Nanobody variants against the toxin RelE

The target was the addiction module toxin RelE from Actinomycetota, possibly a single domain of it: MSGHFVVGFLNRDVEKEYQKLDGSQRRLVRIAVAKLKTRADEIGTPLHGELAGCKKIKWRNAGLRMVFGIREDGTVEIAEIVAIGRRDRSEVYKTAAERLSKRPAMVEYDGALR

The starting nanobody was: QVQLQESGGGLVQPGGSLRLSCAASGGIYYFSRMSWVRQAPGEGREWVSSITWGNGTTFYADSVKGRFTIARDNVKNTLYLLMDSLKSDDTAVYYCAKSDSGDRSAPYQHWGQGTQVTVSS

Here is the predicted structure of the unmutated complex.
Amino acid sequence: MSGHFVVGFLNRDVEKEYQKLDGSQRRLVRIAVAKLKTRADEIGTPLHGELAGCKKIKWRNAGLRMVFGIREDGTVEIAEIVAIGRRDRSEVYKTAAERLSKRPAMVEYDGALR
Amino acid sequence: QVQLQESGGGLVQPGGSLRLSCAASGGIYYFSRMSWVRQAPGEGREWVSSITWGNGTTFYADSVKGRFTIARDNVKNTLYLLMDSLKSDDTAVYYCAKSDSGDRSAPYQHWGQGTQVTVSS
């Protein structure tokens, strides 16, 4: 059983993607975030290429995908959400790769819920 | 696909300094963890230092804190280990290692050939 992860958004663009979701989609993300807080190293499907080190969670029925990765910051492990997308098969991954090249400042997930 | 090649090892007296380099010939990604791991004769591998490639956060084993500095050069795609105040206990083969994930439990997928550091009076 993995330890404890702080969950954060890579930047405000990810936060905005979350806020644009409808209520049922936001609930799916909240459930996944709760799992990430304790099991980020165990869940998700690995991605490859320029997204090596990232993983995805896919909700087929909701047409929703979320990309995240894990990094360390001091004594804390951070599960960092990089992109949330609703439908297009490659748009979420392209967006994730573009964001990771810009080295953004993290936005803490719990703050973004408010 | 990535190949890692260390250099900069050698023989040095106690108290001396060395700079190790690890040139990478392939992708090092935002979440990649780059590490130095050493192995002394007859012993297991011992983690020395790591850096998260994307944000530059560094980590050190207690045995090297204050003496060693890990650094990276994005332009040259190269990892460094600056070793100061060397002791005989630092004698080992030093390996550069890469994990695609910053997860603490993720294994290293790529290793260099190693470079020998010998600290002897």
């Amino acid at each position: 059983m993995s330890g404890h992860f702080v969950v954060g958004f890579l930047n405000r663009d990810v936060e905005k993607e979350y806020q644009k979701l409808d209520g049922s989609q936001r609930r799916l993300v909240r459930i996944a975030v709760a799992k990430l807080k304790t099991r980020a190293d165990e869940i998700g499907t690995p991605l490859h290429g320029e997204l090596a080190g990232c993983k995805k969670i896919k909700w087929r029925n909701a047409g929703l995908r979320m990309v995240f990765g894990i990094r360390e910051d001091g004594t804390v492990e951070i599960a960092e959400i990089v992109a949330i997308g609703r439908r297009d098969r490659s748009e979420v991954y392209k967006t994730a790769a573009e964001r990771l090249s810009k080295r953004p400042a993290m936005v803490e997930y719990d703050g973004a819920l408010r | 696909q990535v190949q890692l090649q260390e250099s900069g090892g050698g023989l040095v007296q106690p108290g001396g300094s060395l700079r190790l380099s690890c040139a990478a010939s392939g992708g090092i990604y935002y979440f990649s963890r780059m590490s130095w791991v050493r192995q002394a004769p007859g012993e297991g591998r011992e983690w020395v230092s790591s850096i998260t490639w994307g944000n530059g956060t560094t980590f050190y084993a207690d045995s090297v804190k204050g003496r060693f500095t890990i650094a990276r050069d994005n332009v040259k795609n190269t990892l460094y280990l600056l070793m100061d105040s060397l002791k005989s206990d630092d004698t080992a083969v030093y390996y550069c290692a890469k994990s695609d994930s910053g997860d603490r439990s993720a294994p290293y997928q790529h290793w260099g050939q190693g470079t020998q550091v010998t600290v002897s009076s």

The site centered on the RelE strands carrying Gly69 to Asp73, Glu77, Glu80 and Val82, and combined a largely nonpolar patch with an acidic flank. From the nanobody's CDR1, Phe31 lay against the patch, with Tyr30 beside it. CDR2 ran along target Glu72 to Gly74, while CDR3 paired with the backbone of target Ile70 and reached toward Asp41 and Glu77. Residues are numbered sequentially along each chain, without an antibody numbering scheme. All the structures and binding outcomes here were computed, and none was measured. Each variant was made from the best design so far, the incumbent, and compared with it.

1. S105R replaced a CDR3 serine that only grazed target Asp41. Predicted affinity rose sharply, and the variant became the incumbent. Arg105 lay against Asp41 and formed salt bridges with it and with target Glu77. Binder Arg104 traded a backbone hydrogen bond to Glu77 for a salt bridge, and binder Phe59 lost contact with target Gly74. A long cationic side chain probably suited this acidic corner, particularly as the binder's own Asp103 placed a negative charge near the same carboxylates.

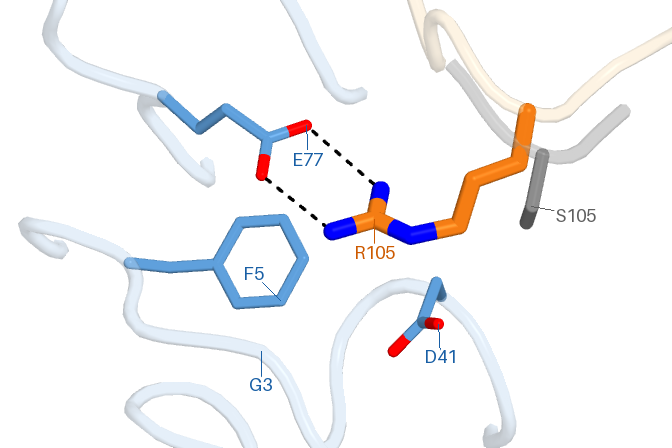
S105R is shown with target Asp41 and Glu77, with the old side chain in gray, the new one in orange and target residues in blue. Throughout, dashed lines are the polar contacts of just the one model drawn; the text follows the consensus of the predictions, so the two can differ.

2. F31V changed the CDR1 phenylalanine that nestled among target Gly53, Cys54, Gly69, Ile70, Arg71, Glu80, Val82 and Leu100. The result was a steep fall in predicted affinity, so Phe31 stayed. The variant could not be placed reliably on the target. Valine is hydrophobic too, but its short, branched side chain presumably could not fill the space the ring had occupied.

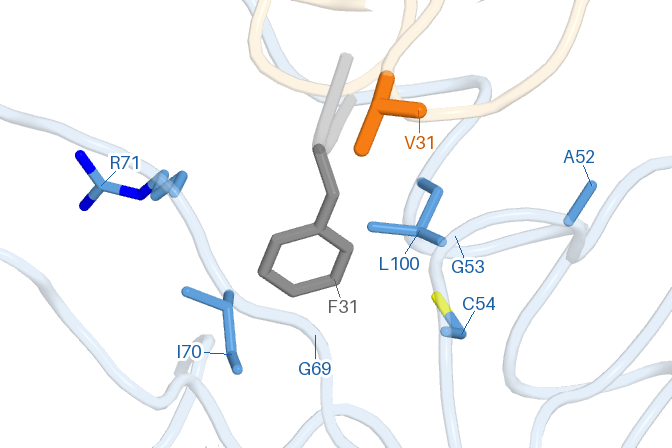
F31V is shown with target Ala52, Gly53, Cys54, Gly69, Ile70, Arg71 and Leu100.

3. In CDR2, T57Y replaced a threonine that touched target Asp73 and hydrogen-bonded to it. Predicted affinity was essentially unchanged, and the incumbent kept Thr57. The tyrosine rested on Asp73 and Gly74 without that bond, and binder Phe59 regained its contact with target Gly74. The added packing may have roughly paid for the lost polar interaction.

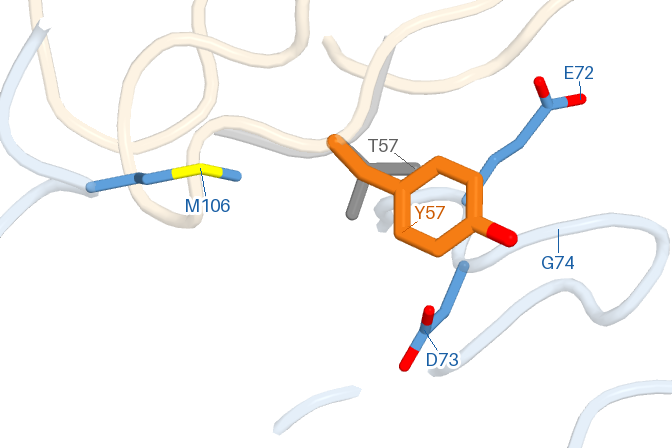
T57Y is shown with target Glu72, Asp73, Gly74 and Met106.

4. Y30W altered the CDR1 tyrosine that lay on target Leu10 and Leu100 and hydrogen-bonded to Glu80. Predicted affinity fell a long way, and the change was dropped. Trp30 kept the Glu80 bond and the Leu100 contact but touched target Arg103 instead of Leu10, while binder Phe31 lost contact with target Gly53. The larger indole may have fitted poorly against the leucines and disturbed the neighboring ring.

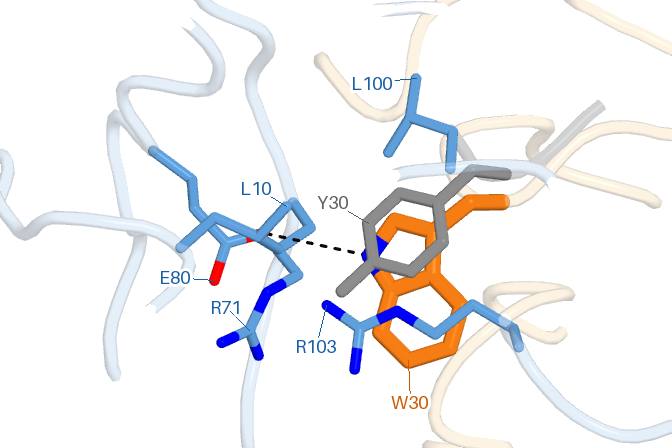
Y30W is shown with target Leu10, Arg71, Glu80, Leu100 and Arg103.

5. R104Q exchanged the CDR3 arginine that lay against target Glu72 and Glu77 and formed salt bridges with both. This lowered predicted affinity, and Arg104 was retained. Gln104 still touched Glu77, and binder Phe59 picked up target Gly74, but the salt bridges from position 104 were gone. Glutamine is polar but neutral, so the missing charge was the likely cause.

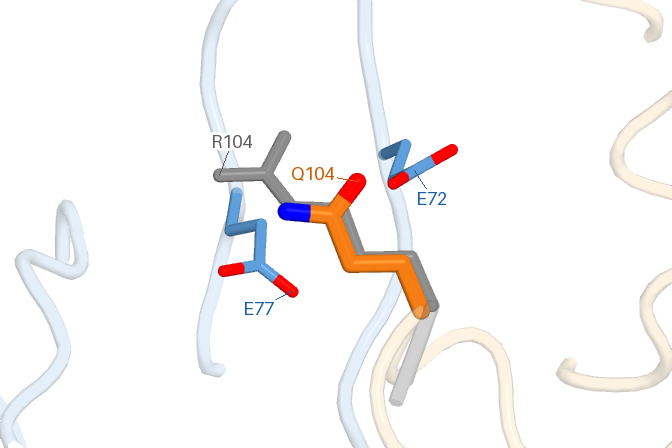
R104Q is shown with target Glu72 and Glu77.

6. Y30M put methionine in place of the tyrosine that contacted target Leu10, Leu100 and Glu80. Predicted affinity fell heavily, leaving the incumbent in place. No trustworthy bound arrangement emerged, so the new contacts were unknown. A flexible hydrophobic chain was apparently no substitute for a flat, rigid ring.

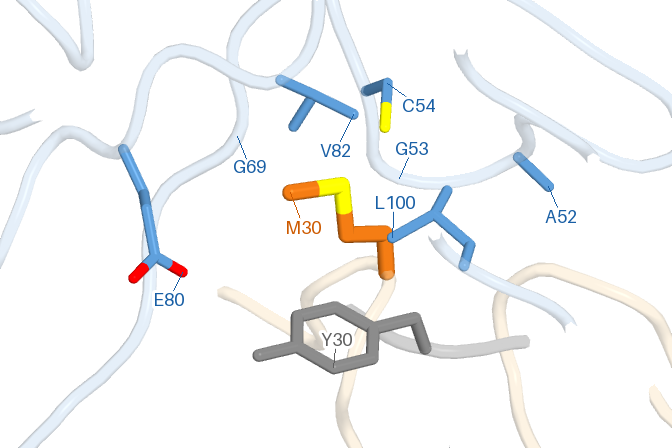
Y30M is shown with target residues including Cys54, Glu80, Val82 and Leu100.

7. G102L added a side chain to the CDR3 glycine whose backbone hydrogen-bonded to the backbone of target Ile70. There was a large fall in predicted affinity, and the glycine was kept. How the variant would sit on RelE remained uncertain. Backbone pairing brings two chains close together, so leucine may have found no room, or the loop may have needed a conformation that glycine adopts more easily.

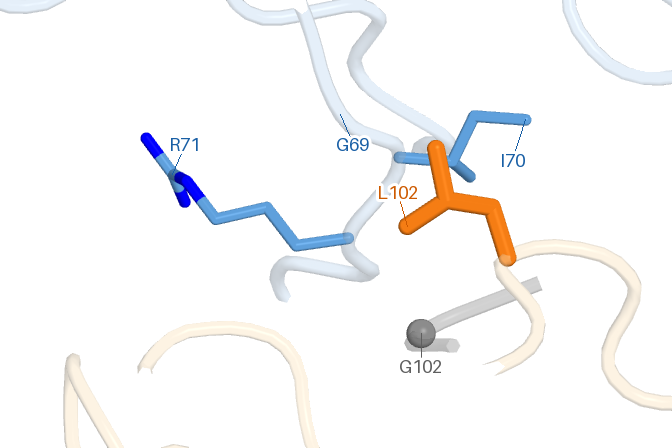
G102L, laid onto the incumbent's pose, is shown with target Gly69, Ile70 and Arg71.

8. Y30H substituted histidine for the tyrosine that rested on target Leu10 and Leu100 and bonded to Glu80. Predicted affinity held about level, and Tyr30 remained in the incumbent. His30 kept only the Leu100 contact, and elsewhere binder Asp103 no longer sat close to the like-charged target Asp41. Taken with tryptophan and methionine, this suggested that a single aromatic ring against Leu100 mattered more than the Glu80 bond, although the eased repulsion may also have offset a loss.

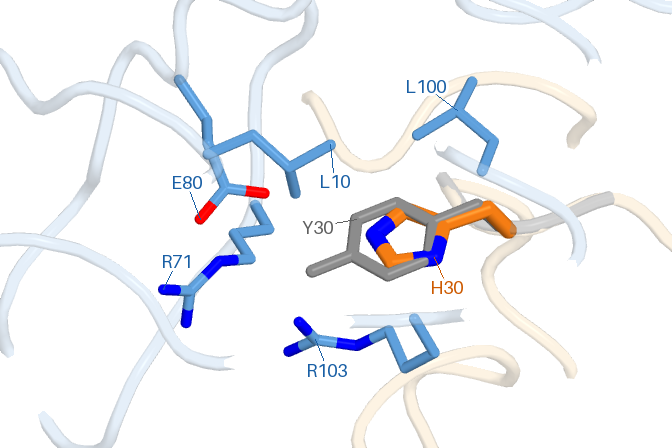
Y30H is shown with target Leu10, Arg71, Glu80, Leu100 and Arg103.

9. G102V placed valine at the glycine that paired with the main chain of target Ile70. Predicted affinity fell far below the incumbent's, and the change was discarded. The variant had no well-defined binding mode. Since valine and leucine fared alike, crowding or backbone strain at this close approach seemed the likeliest explanation.

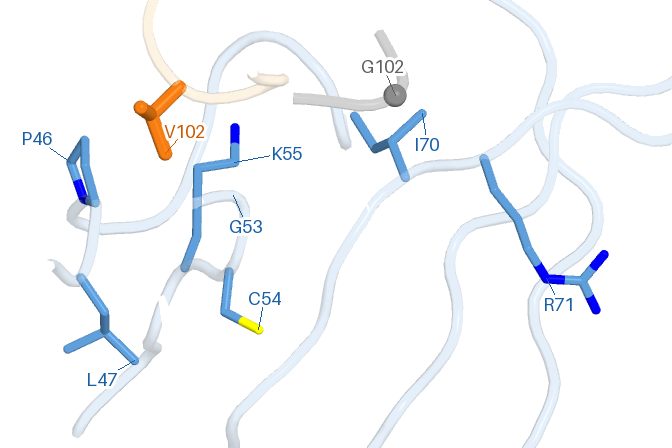
G102V, laid onto the incumbent's pose, is shown with target residues including Gly53, Cys54, Ile70 and Arg71.

10. Y30R brought a positive charge to the position where tyrosine met target Leu10, Leu100 and Glu80. The incumbent stood, as predicted affinity fell sharply. The complex was too uncertain for contacts to be assigned. Arginine could in principle pair with Glu80, but a long charged chain was probably a poor partner for the leucines.

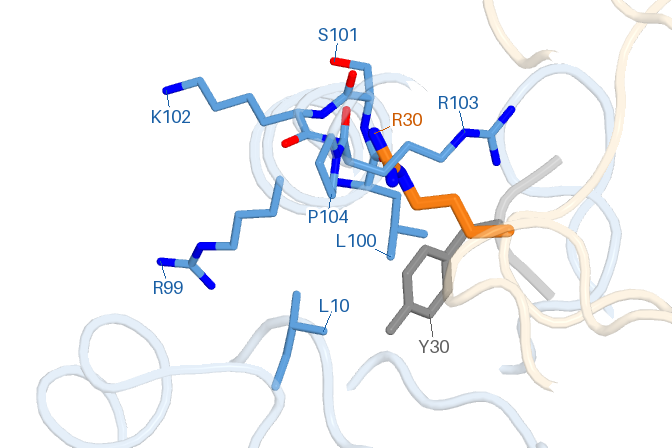
Y30R, laid onto the incumbent's pose, is shown with target Leu10 and Arg99 through Pro104.

11. N55S shortened a CDR2 asparagine that made only glancing contact with target Arg71, Glu72 and Asp73. Predicted affinity rose, and Ser55 joined Arg105 in a new incumbent. The serine merely brushed Arg71, while binder Phe59 came back into contact with target Gly74. A smaller residue may have let the loop settle more easily, but the contacts did not clearly explain the gain.

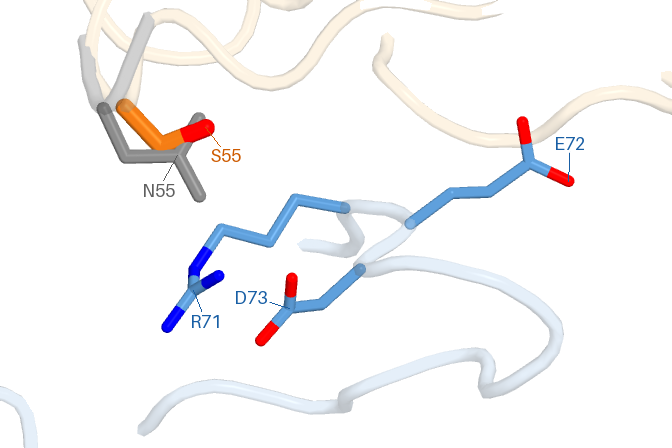
N55S is shown with target Arg71, Glu72 and Asp73.

12. F59N replaced the CDR2 phenylalanine that leaned on target Glu72 and Gly74. The change raised predicted affinity and was carried forward. Asn59 kept both contacts and added a hydrogen bond to the Gly74 backbone. Nearby, binder Thr52 and Ser55 settled against target Arg71, and binder Thr57 bonded to the Glu72 backbone. In exchange, binder Tyr30 lost its bond to target Glu80, and binder Arg104 lost its packing against Glu72 while keeping the salt bridge. A small amide probably matched this exposed backbone better than a phenyl ring, which has no polar group to offer it.

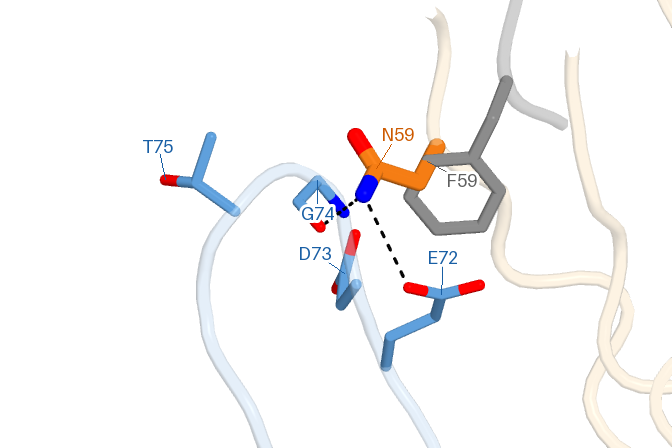
F59N is shown with target Glu72, Asp73, Gly74 and Thr75.

13. G54F put a ring on a CDR2 glycine that scarcely reached target Pro104. Predicted affinity fell steeply, so Gly54 stayed. Phe54 lay on target Arg103 and Pro104, and binder Tyr30 recovered its bond to target Glu80. However, binder Thr52 and Ser55 came away from target Arg71, and binder Thr58 lost a backbone hydrogen bond with target Gly74. The bulky side chain seemed to gain its own contacts by displacing the rest of the loop.

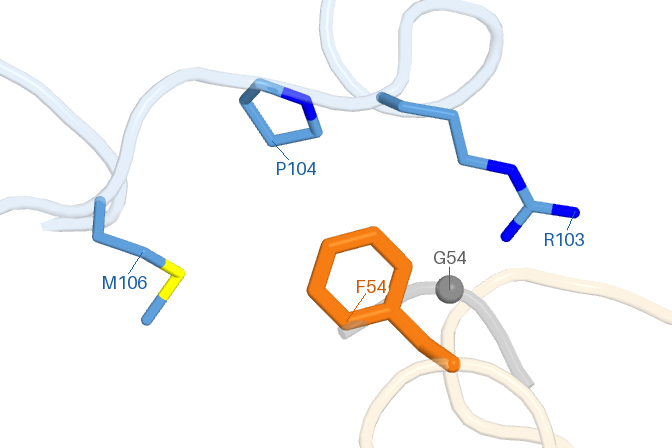
G54F is shown with target Arg103, Pro104 and Met106.

14. Y30N changed the CDR1 tyrosine, which in this incumbent touched target Leu10 and Leu100 without bonding to Glu80. A large fall in predicted affinity followed, and the variant was set aside. No dependable model of the complex was obtained. Asparagine shares some of histidine's hydrogen-bonding ability, so the contrast between them pointed to the ring as the useful feature.

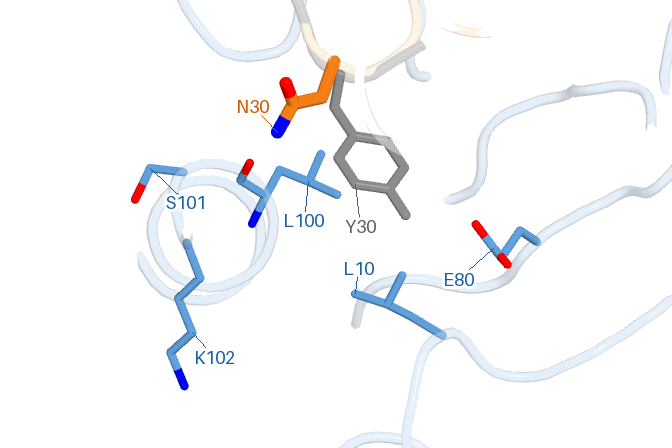
Y30N, laid onto the incumbent's pose, is shown with target Leu10, Glu80, Leu100, Ser101 and Lys102.

15. Y30R was made again, now alongside Ser55 and Asn59, replacing the tyrosine that lay on target Leu10 and Leu100. Predicted affinity fell by a wide margin, and Tyr30 was retained. The binding geometry was once more unresolved. The altered CDR2 evidently did not make up for what was probably a local mismatch between arginine and the leucines.

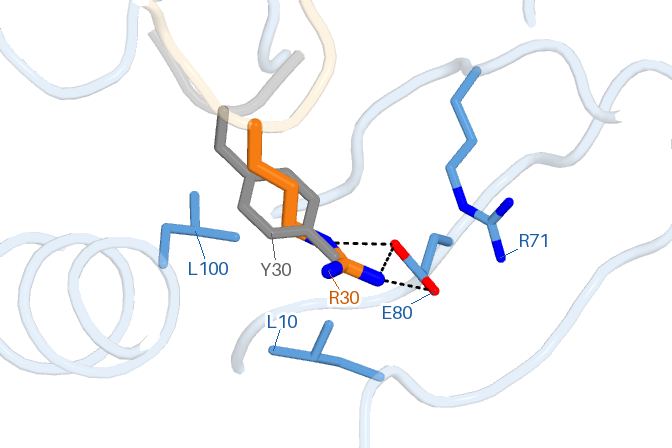
Y30R is shown with target Leu10, Arg71, Glu80 and Leu100.

16. R105K swapped one cation for another in CDR3, where arginine lay against target Asp41 and formed salt bridges with Asp41 and Glu77. Predicted affinity fell, and the incumbent kept Arg105. Lys105 paired with Asp41 alone. Binder Tyr30 regained its bond to target Glu80, and binder Arg104 recovered its packing on target Glu72 and its backbone bond to Glu77. Against that, binder Arg33 lost a salt bridge with Glu72, and binder Thr57 and Thr58 lost their bonds to the target backbone. Arginine's broad guanidinium group probably spanned the carboxylates in a way that lysine's compact amine could not.

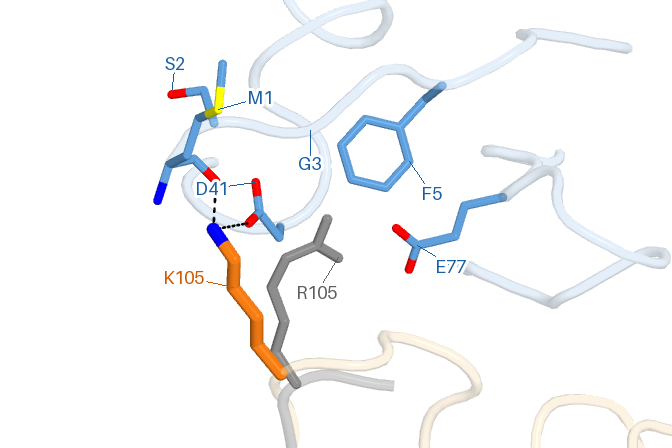
R105K is shown with target residues including Phe5, Asp41 and Glu77.

The best design carried S105R, N55S and F59N: QVQLQESGGGLVQPGGSLRLSCAASGGIYYFSRMSWVRQAPGEGREWVSSITWGSGTTNYADSVKGRFTIARDNVKNTLYLLMDSLKSDDTAVYYCAKSDSGDRRAPYQHWGQGTQVTVSS

Its predicted affinity was far higher than that of the starting nanobody, and its interface was modelled with confidence. Beyond the loops, framework residues Thr69, Ala71 and Leu82 of the binder lay against target Tyr109, and binder Val75 touched target Met106, although no variant tested these positions.

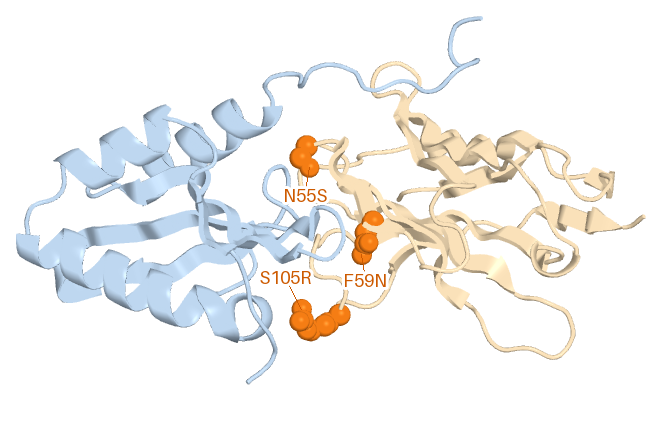
The whole final complex is shown with the target in pale blue, the binder in pale orange and the side chains that differ from the start as orange spheres.

Overall, the predictions favored a binder that met each part of this RelE site with different chemistry. On the nonpolar patch they favored phenylalanine at binder position 31 and a single aromatic ring, tyrosine or histidine, at position 30 against target Leu100. On the acidic flank formed by target Asp41, Glu72 and Glu77, they favored arginine at binder positions 104 and 105, over glutamine at the former and even lysine at the latter. Along target Arg71 to Gly74 they favored small polar CDR2 residues, serine at 55 and asparagine at 59, while position 57 accepted either threonine or tyrosine. The changes to avoid, judged by the largest predicted losses, were shrinking binder Phe31 to valine, giving position 30 tryptophan or a nonaromatic side chain, and adding bulk at binder Gly54 or Gly102, where glycine appeared to let the loops lie close against the target's backbone.